Biochemist: One serine stands out at this site, the one in the Asp-Ser-Leu motif where acyl carrier proteins bear their phosphopantetheine arm. Our target is an acyl carrier protein from Bacillota, and the binder is a nanobody, numbered sequentially along its chain rather than by an antibody scheme.

The target reads: MDYLETVIDLISKNLEVPKEKLNAQTDIVNDLDADSLDLVEMVMNIEDEFDIQIDDDVLVNLHTIGDVARELEELDTNR

The starting nanobody reads: DVQLQASGGGSVQAGGSLRLSCVASQNLPNARLVGWYRQVPGSQRERVALIYKEDTKYAGSVEGRFTISRDNAKNSIYLQMNNLKPEDSAVYYCRAFYGRNYWGQGTQVTVSS

Co-folded model of the target and the binder:
């Protein structure tokens, strides 16, 4: 599974941002005008889509799309 | 199954305060996300305030005026609304997420100038 592409697709859909504007270095808050409520719901939607939980200690370190993709890959392959 | 019962709405003059309550039928401590949303007829439901895993977040339009809280012992979610404005008039819905979303039935807030 290409976790980066999957996260990009999900973020594009949830924030209504064209995929061509998104890459692994995209900062979800600073580059996408996502406010704190957008971020919370997006994280919850990701957790629901992949049937996983992301710990709060991990969430504070997830700033870019790449950060999210790496965490999803780690959680999915280690379960 | 979880049921949410929202209450505390009413009519108030601008500048006034209201406190909304939402009682969950069970197991509120297990909800990872709780929050309040509002909807004006003909518009999309708008996010107002959320608690996610101990972090509170607010819409910019209500920050500094509204305070969300939860009392897990009472299975309750609260929204303290201060310095109310006519644009705050809406039906307010509480939400709790337990792997599925549960919504309250709504409580009307009407702020007159």
């Amino acid at each position: 599974m290409d976790y980066l592409e999957t996260v990009i697709d999900l973020i594009s859909k949830n924030l209504e941002v064209p995929k061509e504007k998104l890459n692994a270095q995209t900062d979800i808050v600073n580059d996408l005008d996502a406010d704190s409520l957008d971020l919370v719901e997006m994280v919850m939607n990701i957790e629901d889509e992949f049937d996983i939980q992301i710990d709060d200690d991990v969430l504070v370190n997830l700033h870019t799309i790449g950060d999210v993709a790496r965490e999803l890959e780690e959680l999915d392959t280690n379960r | 199954d979880v049921q949410l019962q929202a209450s505390g709405g009413g009519s108030v003059q601008a500048g006034g305060s209201l406190r909304l309550s939402c009682v969950a039928s069970q197991n509120l401590p297990n909800a990872r996300l709780v929050g309040w949303y509002r909807q004006v007829p003909g518009s999309q439901r708008e996010r107002v305030a959320l608690i996610y895993k101990e972090d509170t977040k607010y819409a910019g339009s209500v920050e500094g005026r509204f305070t969300i809280s939860r009392d897990n012992a009472k299975n309750s979610i609260y929204l303290q609304m201060n310095n109310l404005k006519p644009e705050d008039s809406a039906v307010y819905y509480c939400r709790a997420f337990y792997g599925r979303n549960y919504w309250g039935q709504g409580t009307q807030v009407t702020v007159s100038s």

Structural biologist: Every structure and every effect on binding that we discuss is computed, and none is measured.

Biochemist: What happens with E54D, in the binder's CDR2?

Structural biologist: The starting design has no reliable placement on the target, so Glu54 has no contacts to describe. Shortening it is predicted to leave binding about the same. Asp54 keeps the negative charge and finds no steady partner, and we stay with the starting design.

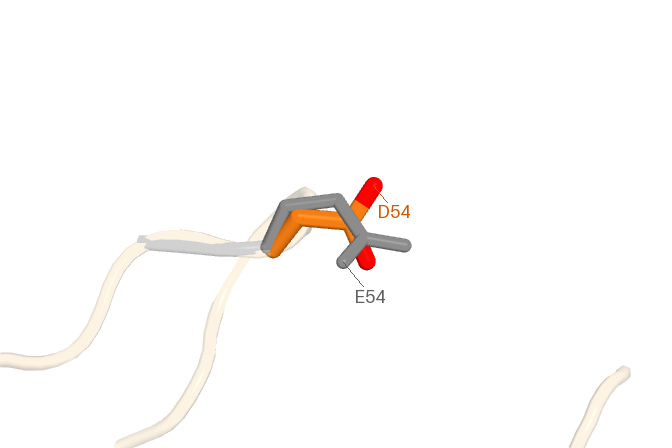
E54D is shown with no target residue near enough to draw; in close-ups the old side chain is gray, the new one orange and any target residues blue. Throughout, dashed lines are the polar contacts of just the one model drawn; the text follows the consensus of the predictions, so the two can differ.

Biochemist: How about R32N + Y52N + K57Q, across CDR1 and CDR2?

Structural biologist: The old contacts are again unknown. This set is predicted to diminish binding and is dropped. The nanobody still has no settled position, so contacts offer no explanation, though giving up two positive charges may be costly against such an acidic target.

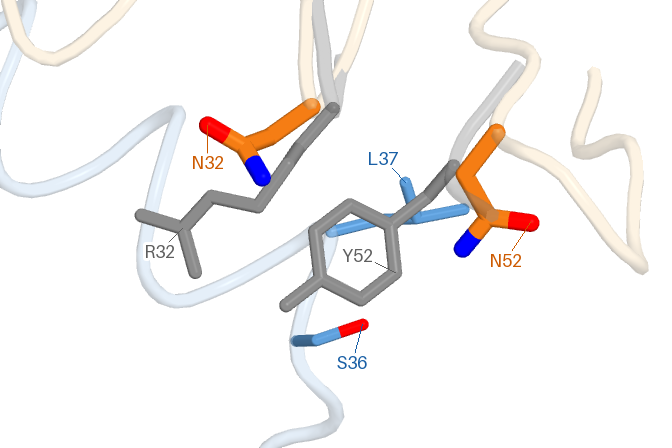
R32N + Y52N is shown with target Ser36 and Leu37, the old binder overlaid on the new pose.

Biochemist: And K53R + K57A, both in CDR2?

Structural biologist: Neither lysine has contacts we can trust. Replacing them is predicted to boost binding, making this the best design so far. A defined interface appears: Arg53 forms salt bridges with target Glu47 and Asp56 and a hydrogen bond to the backbone of target Ile54, while Ala57 rests against target Ser36 and Leu37. Arginine's broad charged tip can reach several oxygens, and alanine may allow a close approach, but the credit belongs to the pair.

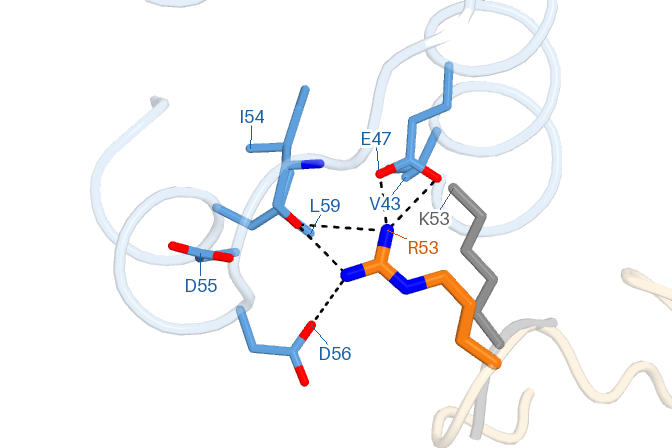
K53R is shown with target residues including Glu47, Ile54 and Asp56, the old binder overlaid on the new pose.

Biochemist: From there, what does R32L + A57S + Y58M do?

Structural biologist: Beforehand, Arg32 pairs with target Asp48, Ala57 meets target Ser36 and Leu37, and the backbone of Tyr58 hydrogen-bonds to that serine. The variant is predicted to diminish binding greatly and is discarded. It no longer docks convincingly. Losing the salt bridge could contribute, but the three changes cannot be separated.

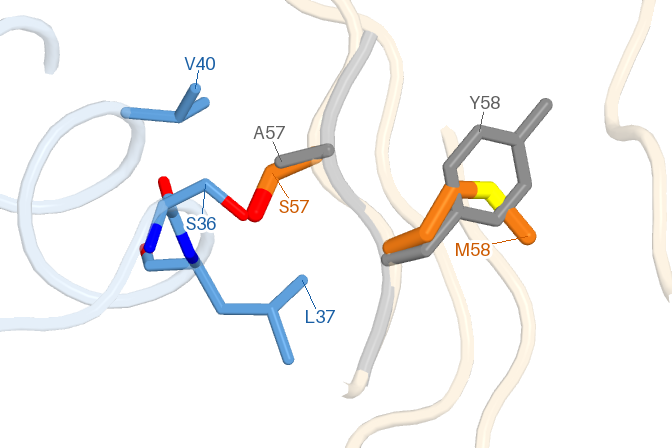
A57S + Y58M is shown with target Ser36, Leu37 and Val40, the variant overlaid on the earlier pose.

Biochemist: What about L33P, in CDR1?

Structural biologist: Leu33 lies against target Met44. Proline here is predicted to diminish binding, so leucine stays. Pro33 touches target Val40 as well as Met44, but the nanobody sits differently. Proline restricts the backbone and may reshape the loop, so an added contact need not mean a better fit.

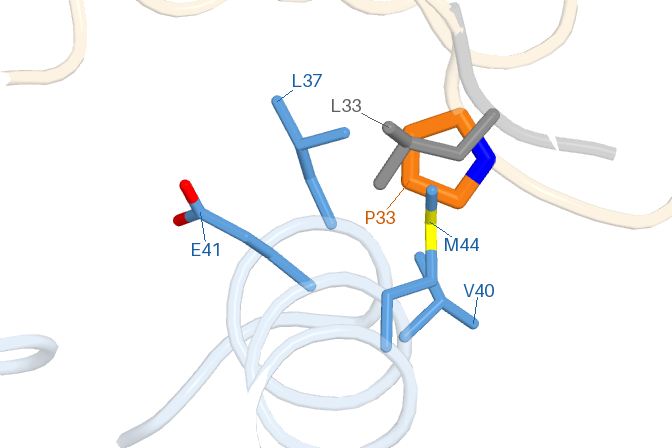
L33P is shown with target Leu37, Val40, Glu41 and Met44, the old binder overlaid on the new pose.

Biochemist: And L50Q, in CDR2?

Structural biologist: Leu50 nestles against target Leu37 and Val40. This single change is predicted to diminish binding sharply, and it is left behind. With glutamine, no dependable pose remains. The likely reason is that a polar amide pays to shed its water and gets no hydrogen bonds back from those greasy side chains.

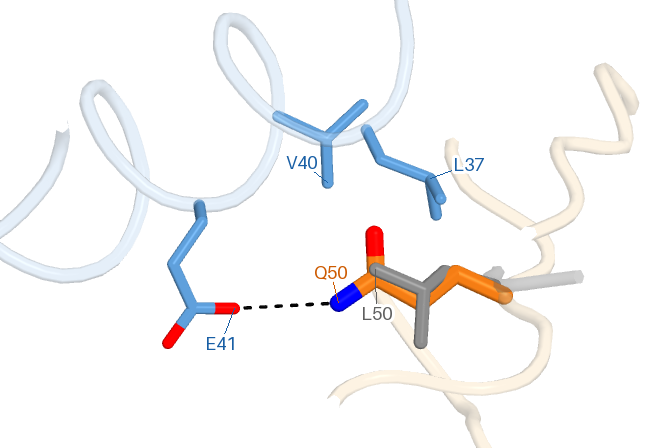
L50Q is shown with target Leu37, Val40 and Glu41.

Biochemist: What comes of D55I, in the same loop?

Structural biologist: The binder's Asp55 sits near the target's Asp56, negative beside negative. Isoleucine is predicted to boost binding and is carried forward. Ile55 contacts target Val40, plausibly trading repulsion for hydrophobic packing. Elsewhere, the binder's framework Arg47 gains a salt bridge to target Asp35, its Leu50 reaches target Glu41, and its Arg53 meets target Gln53.

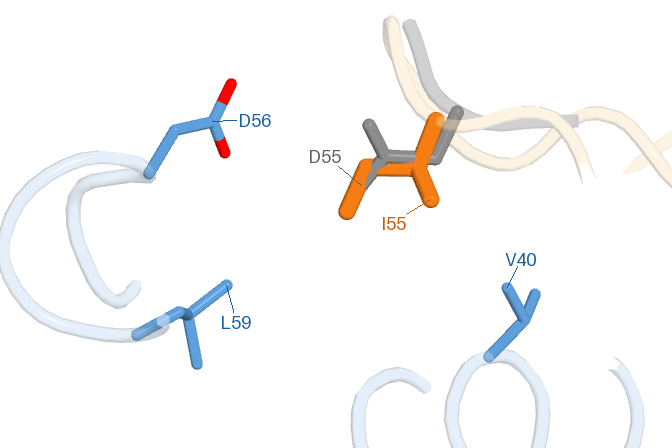
D55I is shown with target Val40, Asp56 and Leu59.

Biochemist: How does Y52W + E54I fare?

Structural biologist: Tyr52 lies along target Val40, Val43, Met44 and Glu47, hydrogen-bonding to the last, while Glu54 only grazes target Asp56. Together the changes are predicted to diminish binding severely, and neither is kept. Trp52 retains those neighbors and adds target Leu59, but the hydrogen bond is gone. Ile54 presses on target Asp56, and binder Leu50 loses target Val40. The bulkier ring, or a greasy group beside a carboxylate, could be responsible.

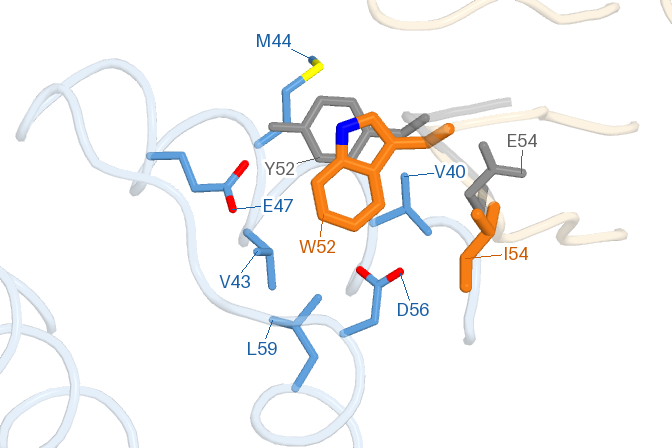
Y52W + E54I is shown with target Val40, Val43, Met44, Glu47, Asp56 and Leu59.

Biochemist: What does R53H do?

Structural biologist: Arg53 bridges target Glu47 and Asp56, and also engages the target's Gln53 and Ile54 backbone. Histidine is predicted to diminish binding, so arginine remains. His53 merely brushes target Glu47, and binder Arg47 loses its bridge to target Asp35. In this setting, the shorter, mostly neutral side chain seems unable to replace arginine's network.

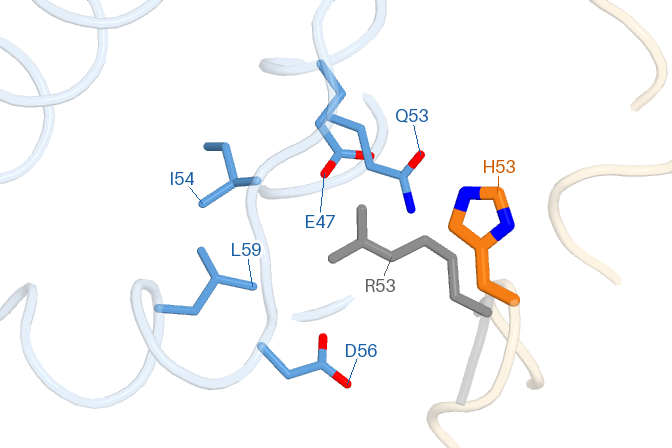
R53H is shown with target Glu47, Gln53, Ile54, Asp56 and Leu59.

Biochemist: And A59V, further along CDR2?

Structural biologist: Ala59 makes only glancing contact with target Leu37. Predicted binding is essentially unchanged, and alanine stays. Valine's contact is just as faint, which suggests a position at the rim of the interface.

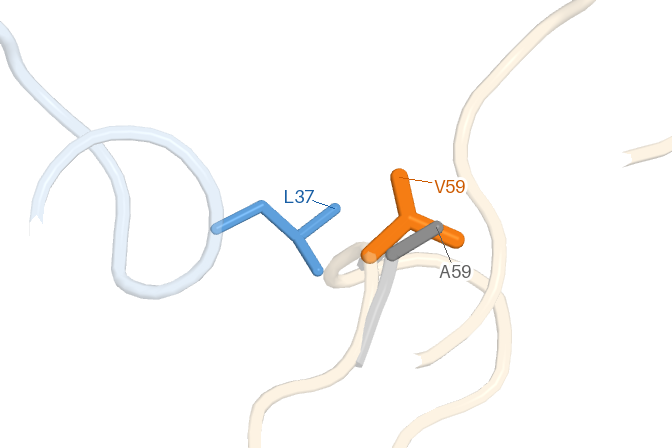
A59V is shown with target Leu37.

Biochemist: What about Y52H?

Structural biologist: Tyr52 still spans target Val40, Val43, Met44 and Glu47. The swap is predicted to boost binding, giving a new best design so far. His52 keeps the contact with target Met44 and the hydrogen bond to target Glu47. Binder Arg32 gains packing against target Met44 and Asp48 and a salt bridge to target Asp51, although binder Arg47 loses target Asp35 and binder Leu50 loses target Glu41. Perhaps a compact ring that preserves the hydrogen bond, which the tryptophan variant lacks, lets CDR1 settle closer.

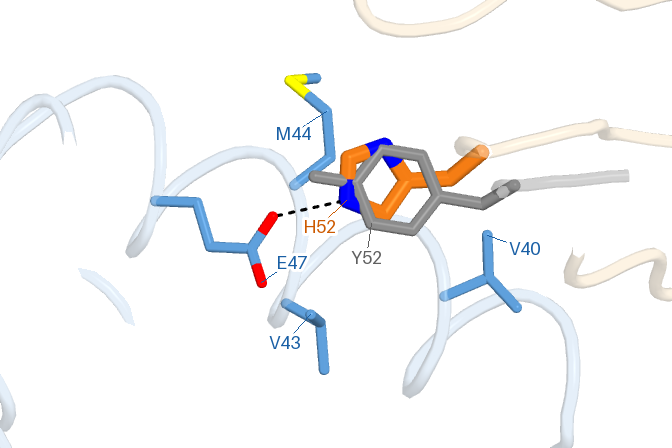
Y52H is shown with target Val40, Val43, Met44 and Glu47.

Biochemist: Back in CDR1, what happens with L33V?

Structural biologist: Leu33 now touches target Glu41 and Met44. Trimming it is predicted to diminish binding by a wide margin, so this variant is set aside. Val33 keeps only Met44, and binder Arg32 and His52 both lose their packing on that methionine. New contacts to target Leu37 and Asp56 appear elsewhere, but leucine's longer reach apparently supports the surrounding fit in this design.

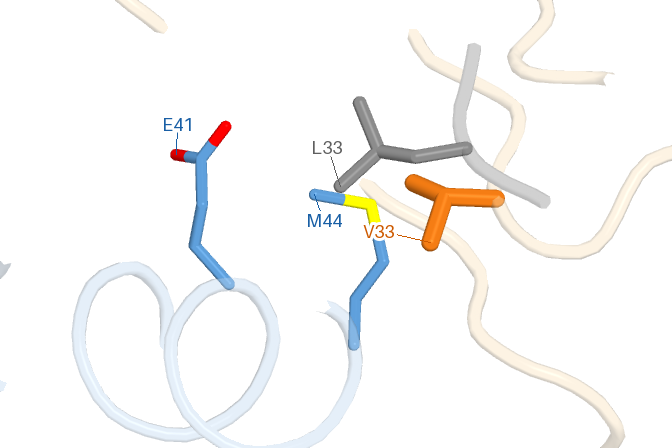
L33V is shown with target Glu41 and Met44.

Biochemist: And Y98I, in CDR3?

Structural biologist: Tyr98 has no consistent contact with the target. The change is predicted to have little effect on binding and is not adopted. Ile98 finds no partner either, so the position probably lies outside the interface.

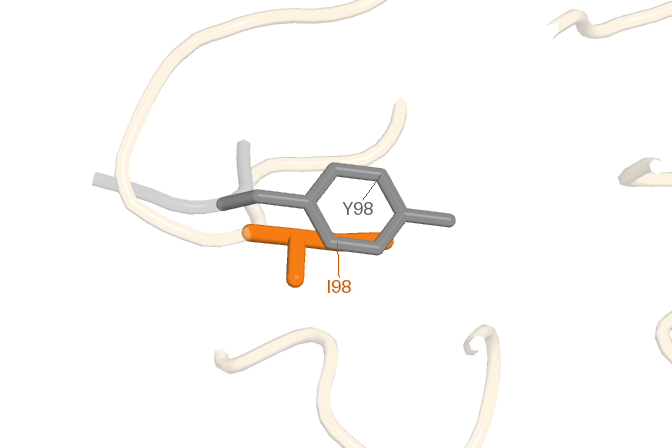
Y98I is shown with no target residue close enough to draw.

Biochemist: What does R53H do now that the binder carries His52?

Structural biologist: Arg53 has the same target partners as before: Glu47, Gln53, Ile54 and Asp56. This time binding is predicted to hold about level, and the best design so far keeps arginine. His53 hydrogen-bonds to target Glu47 and leans on target Gln53. Binder Arg32 and Arg47 gain hydrogen bonds to the target backbone, and Arg47 regains target Asp35. Those gains may offset the lost salt bridges, so a change's cost seems to depend on its neighbors.

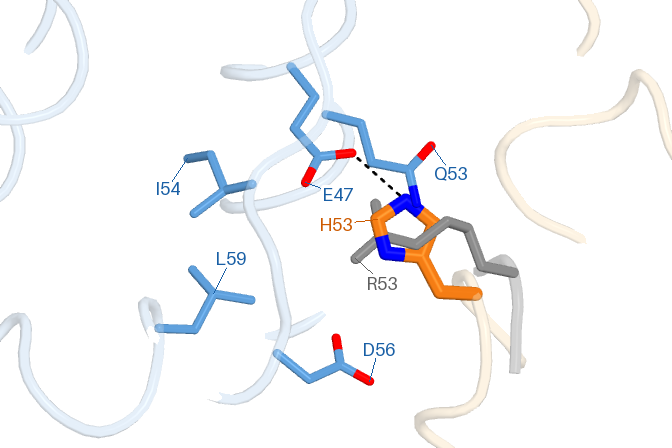
R53H is shown among target Glu47, Gln53, Ile54, Asp56 and Leu59.

Biochemist: How about F97K, in CDR3?

Structural biologist: Phe97 rests on target Met44 and Asp48. Lysine is predicted to diminish binding and is passed over. It still touches Met44 and even forms a salt bridge with Asp48, but binder Arg32 loses target Met44 and Asp51. An aromatic face may cover the methionine better, or the added positive charge may disturb the arginine.

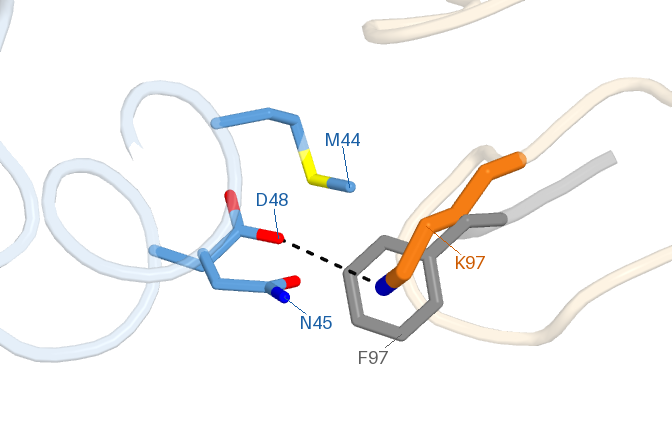
F97K is shown with target Met44, Asn45 and Asp48.

Biochemist: What comes of L33V + R95W + F97Y, across CDR1 and CDR3?

Structural biologist: Leu33 contacts target Glu41 and Met44, Arg95 forms a salt bridge with that glutamate, and Phe97 contacts target Met44 and Asp48. The combination is predicted to boost binding and becomes the best design so far. All three new side chains meet Met44. Val33 also touches target Val40, and Tyr97 adds a hydrogen bond to target Asp48. Binder Arg32 gains a salt bridge to target Glu47 as binder Arg53 loses its own. Since valine alone fares so poorly, the new aromatics may fill space it leaves, though neither is assessed separately.

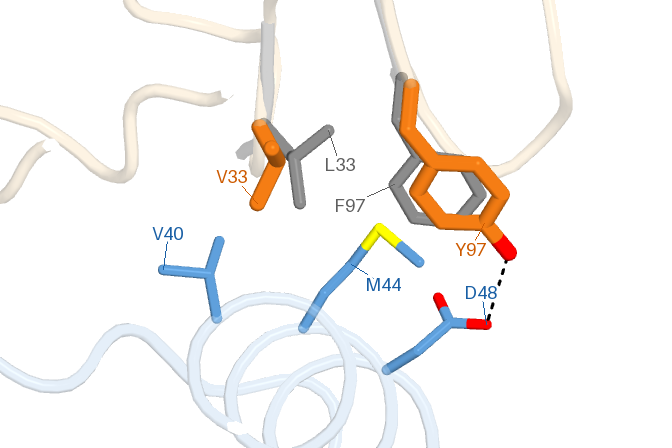
L33V + F97Y is shown with target Val40, Met44 and Asp48, the old binder overlaid on the new pose.

Biochemist: And R32E?

Structural biologist: Arg32 now pairs with target Glu47, Asp48 and Asp51, lies against target Met44 and hydrogen-bonds to the backbone of target Ile52. Reversing its charge is predicted to diminish binding, so arginine stays. Glu32 scarcely reaches Glu47, presumably repelled by the acidic cluster, while binder Arg53 recovers its bridge to that residue.

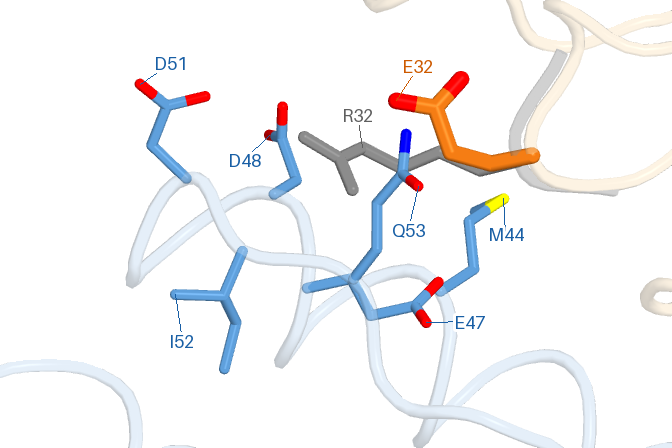
R32E is shown with target residues including Met44, Glu47, Asp48 and Asp51.

Biochemist: What about R32H?

Structural biologist: Starting from that same arginine network, histidine is predicted to leave binding roughly where it is, and the change is not taken up. His32 sits against target Met44 and Glu47 and hydrogen-bonds to the glutamate. Packing plus a hydrogen bond can apparently stand in for the salt bridges here.

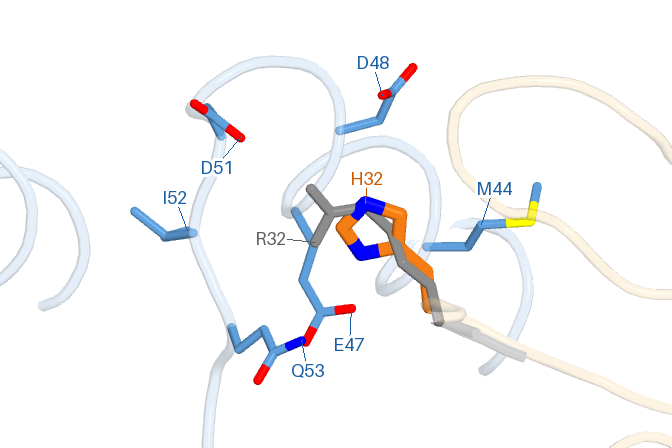
R32H is shown with target residues including Met44, Glu47, Asp48 and Asp51.

Biochemist: Which design comes out best overall?

Structural biologist: The one carrying L33V + Y52H + K53R + D55I + K57A + R95W + F97Y. It has a confidently modelled interface, and its changes together are predicted to boost binding greatly over the start.

Its sequence is: DVQLQASGGGSVQAGGSLRLSCVASQNLPNARVVGWYRQVPGSQRERVALIHREITAYAGSVEGRFTISRDNAKNSIYLQMNNLKPEDSAVYYCWAYYGRNYWGQGTQVTVSS

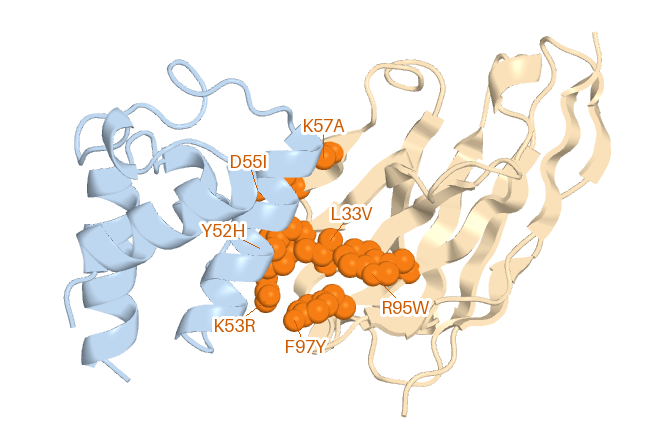
The whole final complex is shown with the target pale blue, the binder pale orange and the side chains that differ from the start as orange spheres.

Biochemist: So what does this target want from a binder?

Structural biologist: The predictions favor hydrophobic cover for the target's helical strip of Leu37, Val40 and Met44, with positive or hydrogen-bonding groups for the surrounding acids. Binder Leu50 and a small Ala57 cover Leu37 and Val40, while the backbone of binder Tyr58 holds target Ser36. Binder Val33, Trp95 and Tyr97 gather around Met44 and are favored as a set. Binder position 55 prefers a hydrophobic residue to an acid, with isoleucine ending up against target Asp56 and Leu59.

Among the polar contacts, binder Arg32 engages target Glu47, Asp48 and Asp51, and a compact His52 hydrogen-bonds to target Glu47 and Asp56. Binder Arg53 ends up simply resting on that aspartate. Histidine can do about as well at 32 or 53, though at 53 that depends on the background. Framework Arg47 pairs with target Asp38 and Glu41, but no variant tests it.

The predictions argue against acids at binder positions 32 and 55, a polar amide at 50, lysine at 97, and proline at 33 or valine there without its aromatic partners. Extra bulk at 52 is suspect too, although it appears only alongside another change. Even on this acidic target, a new salt bridge seems worth having only if the packing around it survives.